Researcher: The target is a bacterial ester cyclase: MSKEQNKALLSRIIKEVFNQGKISLIDDLLAPGFVEHEELPPGIPPGREAVKQHCTLFRSAFPDLKVTIDDTIAEGDKVAVRCTWSGTHEGEFMGIPPTGKSVSFGVIDIVRIAGGKVVEHWGQMDAMRMMQQLGAISTPGA

The starting minibinder is: SRKELVEKGFKELEKLNDLTEERKKAFKEALEYKYLGKKDVKSTPEVLFGWVILKIIEKQLFG

The predicted pose of the binder on its target:
């Protein structure tokens, strides 16, 4: 696939799965042997099911979740995207009852694409910023 | 060392704004899973909370 097609595949996952909640598309757009390189918490299944649970977790806590693509870079069979995740905390999130607070935090995702499907993922999320925005941990200097 | 990570993890726990006994227990389970090899930890909202806090602490301490 061309670099443009690879960028479009990742953009489609962000738009249709994360922003629109079309969770079942994960089985179509990620390979059966998909590998998540970020360490998974206890009890989270590997592979594509981890992605489904991650998406469901955030969408249930932030029903207005919006993932904005800020930059996309493609080279070879890899695509990197810089995103901003934003939303309002209106559902339970990891045992935190709804606070009504807004979040806005950065995420960088790198995927490898083969056979027209995402085969592996590396990611980084600014979780400290998110948890500070929710009031779950203290802001530095306070 | 793993012992140092455990001790630092509990010290950082004191900085949480809403520290219940349930969260302390779940944080300990997440820590034992992540660093001490305990594999029979359930996926609960509180354990996920503890997991995220551990990831934040680890990143702050070790880059």
């Amino acid at each position: 696939m061309s670099k443009e097609q690879n960028k479009a595949l990742l953009s489609r996952i962000i738009k249709e799965v994360f922003n629109q909640g079309k969770i079942s598309l994960i089985d179509d757009l990620l390979a059966p042997g998909f590998v998540e390189h970020e360490e998974l918490p206890p009890g989270i299944p590997p592979g594509r099911e981890a992605v489904k649970q991650h998406c469901t977790l955030f969408r249930s806590a932030f029903p207005d979740l919006k993932v904005t693509i800020d930059d996309t870079i493609a080279e070879g069979d890899k695509v990197a995207v810089r995103c901003t995740w934003s939303g309002t905390h209106e559902g339970e999130f990891m045992g935190i009852p709804p606070t009504g607070k807004s979040v806005s935090f950065g995420v960088i995702d790198i995927v490898r694409i083969a056979g027209g499907k995402v085969v592996e993922h590396w990611g980084q999320m600014d979780a400290m910023r998110m948890m500070q925005q929710l009031g779950a941990i203290s802001t530095p200097g306070a | 060392s793993r012992k140092e990570l455990v001790e630092k993890g509990f010290k950082e726990l004191e900085k949480l704004n809403d520290l219940t006994e349930e969260r302390k227990k779940a944080f300990k389970e997440a820590l034992e899973y992540k660093y001490l090899g305990k594999k029979d930890v359930k996926s609960t909202p509180e354990v996920l909370f503890g997991w995220v806090i551990l990831k934040i602490i680890e990143k702050q301490l070790f880059g």

Modeller: All structures and effects here are computed predictions, not experimental measurements.

Researcher: Does the binder's I56T variant bind more tightly than its parent, the starting design?

Modeller: No, it is predicted to bind less tightly. I56, in the binder's third helix, rests against target A127, M128 and M131. Threonine is smaller and more polar, so it probably covers this greasy patch less well, though the variant has no reliable bound structure to confirm that.

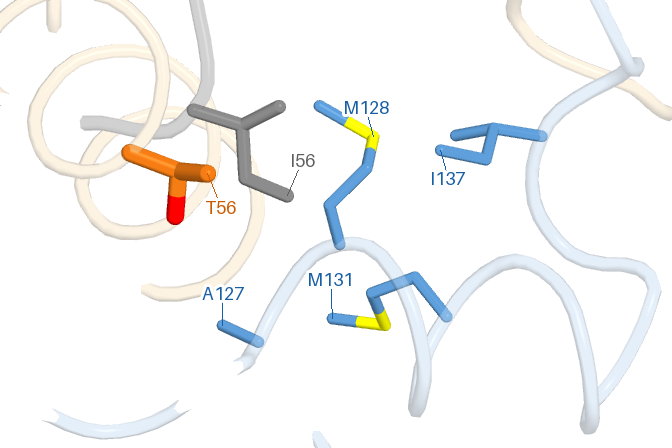
I56T beside target A127, M128, M131 and I137, with the old side chain gray, the new one orange and target residues blue. Each close-up shows one of several predicted models, with close polar atoms joined by dashes; a bond that most other predictions lack is treated as absent in the text.

Researcher: How does K34Y fare against the same parent?

Modeller: It fares far worse in the predictions. K34, in the binder's second helix, forms a salt bridge with target E39. The variant cannot be placed with confidence, but tyrosine has no positive charge, so losing that pairing is a plausible cause.

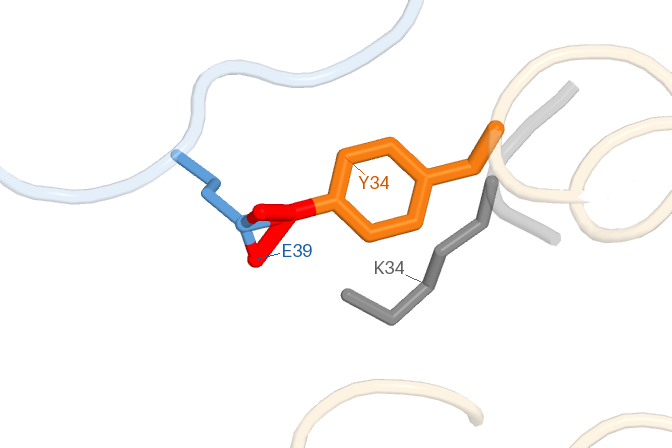
K34Y beside target E39.

Researcher: Tell me plainly whether R23L, Y33W and P45H together help or harm binding.

Modeller: They harm predicted binding greatly. In the parent, R23 grazes target G95 and I96, Y33 lies against target P42, and P45 meets target M94. With simultaneous edits and no dependable model of the complex, none can be blamed individually.

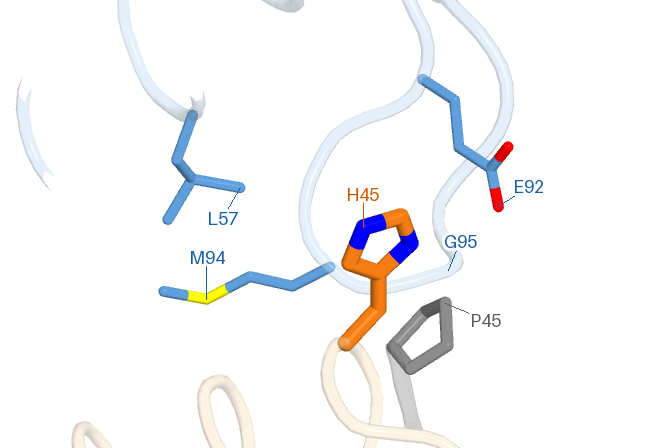
P45H beside target L57, E92, M94 and G95.

Researcher: Does P45W, on its own, damage the interface?

Modeller: Yes, binding is expected to suffer badly. Proline offers a compact contact with target M94 near the beginning of the binder's third helix. Tryptophan may be too bulky there, or the backbone may need proline's rigidity. Where the new ring would sit is uncertain.

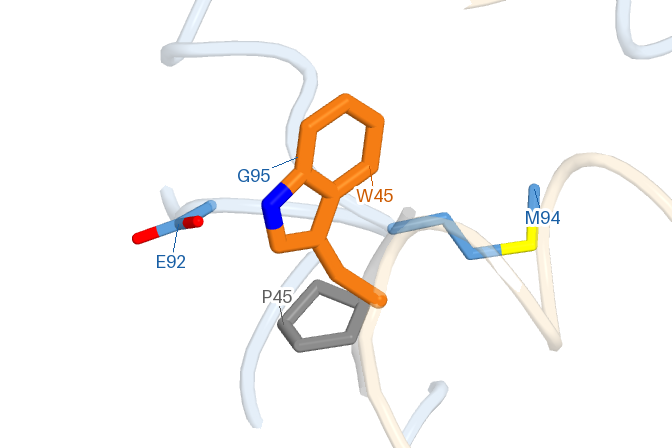
P45W beside target E92, M94 and G95.

Researcher: Is the E29L variant a poorer binder than the parent?

Modeller: No, it is predicted to be better, and it becomes the parent. Neither glutamate nor leucine at this second-helix position keeps a steady contact with the target. Elsewhere, binder K55 gains a salt bridge with target E39, and binder D18 a hydrogen bond with target S138. Binder N17 trades its hydrogen bonds to target G135 and A136 for a backbone one with S138. Leucine may settle the binder's own fold, but no direct contact explains the gain.

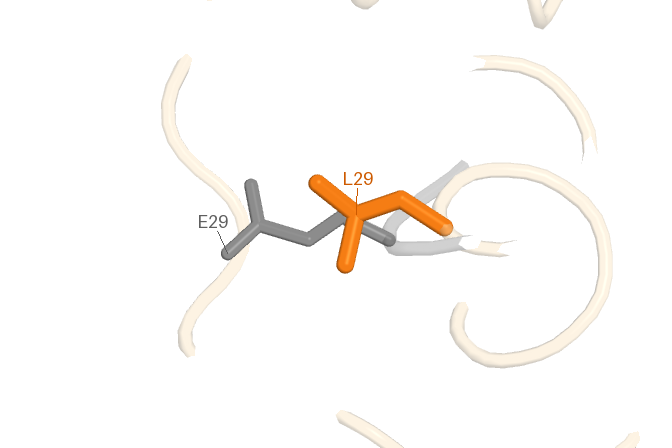
E29L, with no target residue near enough to draw.

Researcher: With E29L in place, does I53K bind more tightly?

Modeller: No, its modelled binding is weaker. I53, in the binder's third helix, only brushes target M131 and I137, and lysine retains just the touch on I137. Binder N17 and D18 lose their hydrogen bonds to target S138, although contacts appear elsewhere, including binder L48 against target L57. A charge may be unwelcome beside these nonpolar residues.

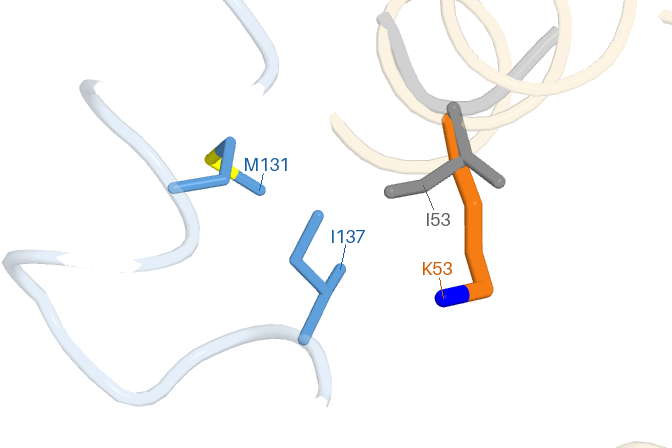
I53K beside target M131 and I137.

Researcher: How does D18N compare with the parent?

Modeller: It fares about equally in the predictions and is not kept. D18, in a binder loop, hydrogen-bonds to target S138, whereas asparagine merely skims target G135 through S138. That suggests neither this bond nor the negative charge is essential.

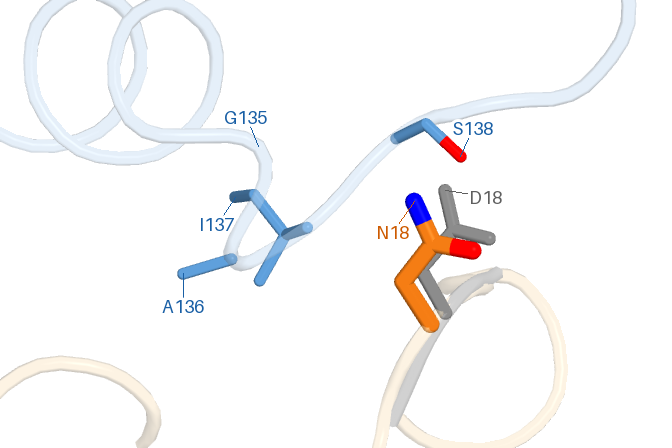
D18N beside target G135, A136, I137 and S138.

Researcher: Does I56F help or harm?

Modeller: It harms predicted binding. In this parent, isoleucine sits against target A127 and M128, while phenylalanine holds only M128. Binder Q60 also loses its contact with target M128, and gains such as binder L16 meeting target I137 do not make up the difference. Since threonine also falls short, the site seems to favor isoleucine's shape as well as its nonpolar character.

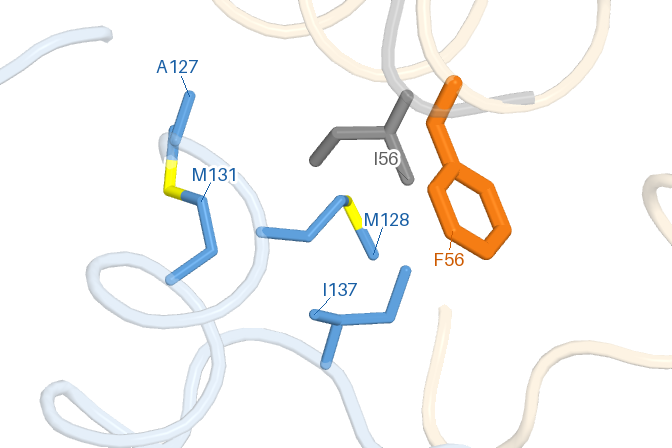
I56F beside target A127, M128, M131 and I137.

Researcher: Would combining Y33D, K34H and P45Y damage the interface?

Modeller: Yes, predicted binding suffers severely, and no convincing complex emerges. The original residues meet target P42, E39 and M94, respectively. Aspartate removes an aromatic face, mostly neutral histidine is a poor salt-bridge partner, and tyrosine replaces a compact proline. Any of these could contribute.

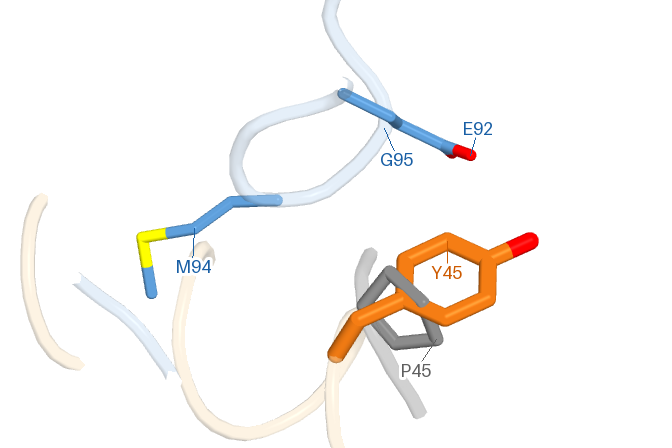
P45Y beside target E92, M94 and G95.

Researcher: Is S43I a poorer binder than the parent?

Modeller: Yes, it is predicted to be much poorer. Serine, in the loop before the binder's third helix, lies against target G43. Isoleucine reaches both G43 and P42, but binder V41 and V47 lose their hold on target P42. The larger, branched side chain apparently gains its contact at its neighbors' expense.

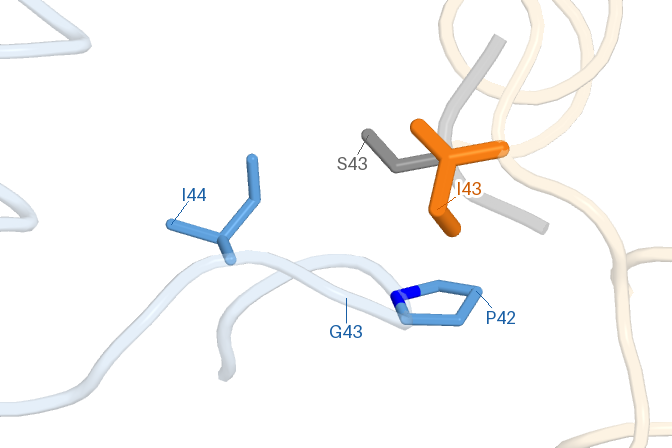
S43I beside target P42, G43 and I44.

Researcher: Does the P45L variant bind more tightly?

Modeller: No, it is expected to bind far less tightly. Leucine could in principle supply proline's nonpolar contact with target M94, yet the variant finds no trustworthy placement. Taken with P45W, this suggests that hydrophobicity is not enough and that proline's small, constrained ring matters.

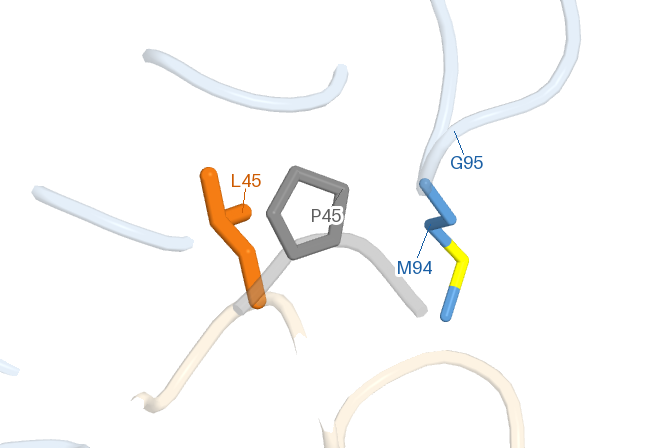
P45L beside target M94 and G95.

Researcher: How does R23V fare?

Modeller: Far worse, by prediction. R23, in the binder's second helix, makes only glancing contact with target G95, I96 and A136, and the variant's bound position is unresolved. Those contacts do not explain so large a loss. Valine's weaker preference for helices, or the loss of a long charged side chain, might disturb the binder itself.

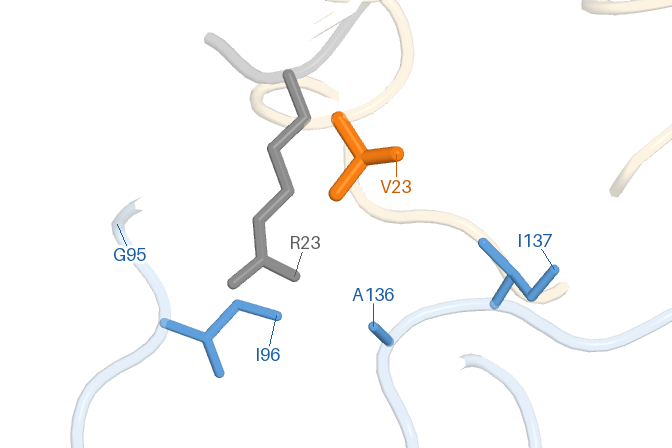
R23V laid onto the parent's pose, beside target G95, I96, A136 and I137.

Researcher: Do N17L, D18Y and Y33R together help or harm?

Modeller: They do great harm to computed binding. In the parent, N17's backbone and D18 hydrogen-bond to target S138, and Y33 rests on target P42. The edits make the binder's loop greasier and replace an aromatic ring with a charge. The new contacts cannot be read reliably, and the edits' effects cannot be separated.

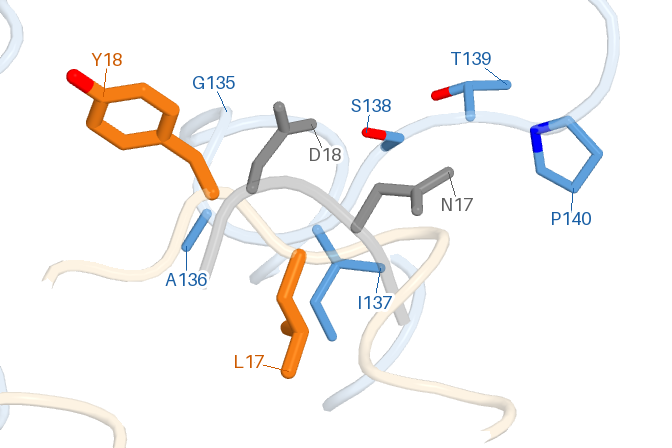
N17L and D18Y beside target G135 through P140.

Researcher: Can you tell me whether V52T damages the interface?

Modeller: It is predicted to benefit binding greatly, and it joins E29L in the parent. Threonine is about valine's size and keeps the same contacts from the third helix to target M94 and M131. The differences lie elsewhere. Binder L16 gains target P140, while binder N17 meets target I137 and changes how it hydrogen-bonds to the backbone of S138. Binder D18 loses its bond to target S138, and binder F49 its contact with target A136. The binder may seat itself a little differently, but the local contacts do not show why a hydroxyl helps.

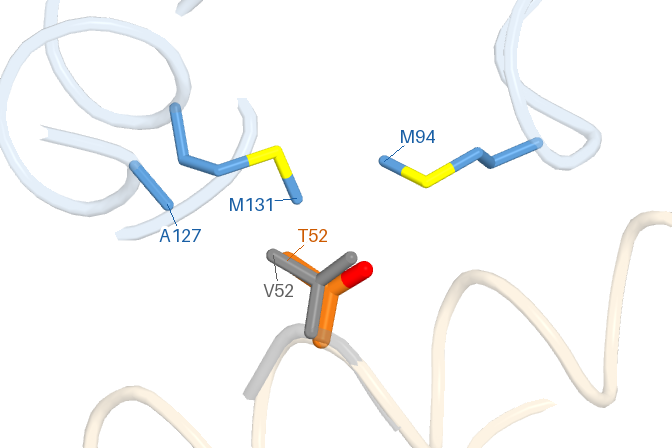
V52T beside target M94, A127 and M131.

Researcher: Is a variant adding L5E, L16E and L19F a poorer binder than that parent?

Modeller: No, it is modelled as a better binder, and all three edits carry forward. In the binder's loop, L19 has no steady target contact, whereas F19 reaches target I137. In the first helix, E16 keeps leucine's contacts with target S138 and P140 but loses T139, and position 5 has no steady contact either way. The new nonpolar contact is an attractive explanation, but no variant isolates it.

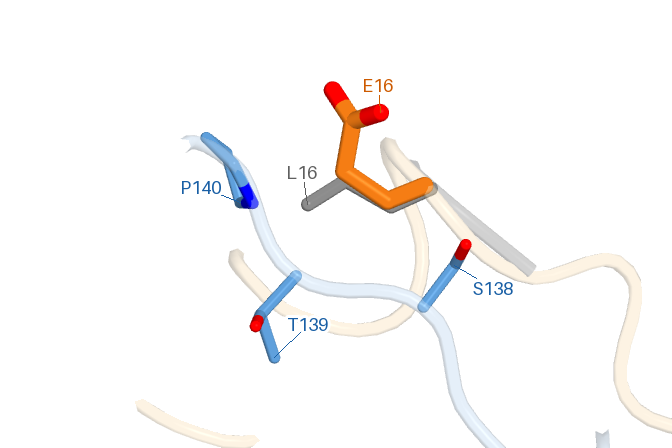
L16E beside target S138, T139 and P140.

Researcher: Does K42H bind more tightly than this new parent?

Modeller: No, about as tightly in the predictions, so lysine stays. Both side chains only graze target P42 from a binder loop, which suggests this one contributes little to the interface.

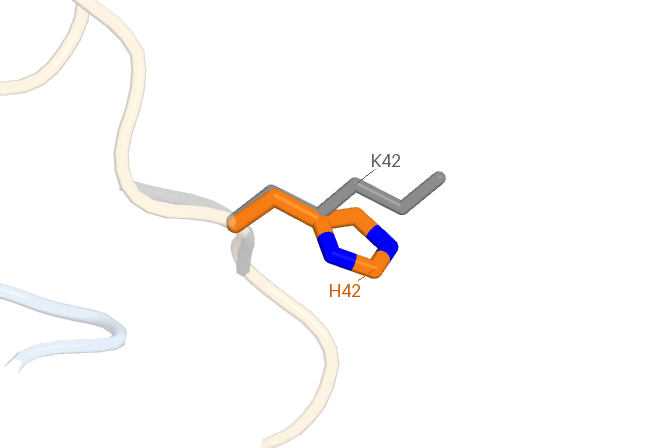
K42H, with no target residue near enough to draw.

Researcher: Which design comes out best overall?

Modeller: The one carrying L5E, L16E, L19F, E29L and V52T. Its interface is modelled with confidence, and it is predicted to bind far better than the start.

Its sequence is: SRKEEVEKGFKELEKENDFTEERKKAFKLALEYKYLGKKDVKSTPEVLFGWTILKIIEKQLFG

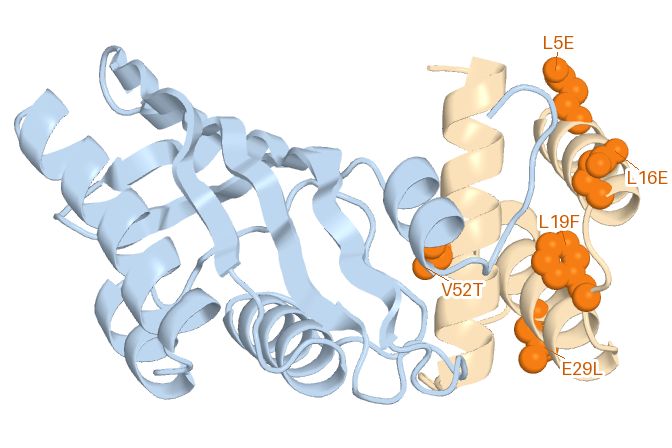
The whole final complex, with the target pale blue, the binder pale orange and side chains that differ from the start as orange spheres.

Researcher: What does this target want from a binder?

Modeller: The predictions favor a largely nonpolar third helix against the target's methionine-rich surface. Binder P45, L48 and T52 meet target M94, while binder F49, T52 and I56 meet target M131. Shape appears to matter, with proline preferred at binder position 45, threonine over valine at 52, and isoleucine at 53 and 56.

Along the target's E39 to G43 loop, the favored design places aromatic Y33 and W51 and nonpolar V41 and V47 around target P42. It keeps a small serine at 43 and pairs its K34 and K55 with target E39. Binder E16, N17 and F19 hold the target's I137 to P140 stretch through packing and a hydrogen bond. Leucine is also favored at binder position 29, despite making no steady contact.

On the binder, the predictions argue against bulkier residues at 43 or 45, tyrosine in place of the charge at 34, lysine at 53, threonine or phenylalanine at 56, and valine at 23, where light contact does not make a residue safe to replace.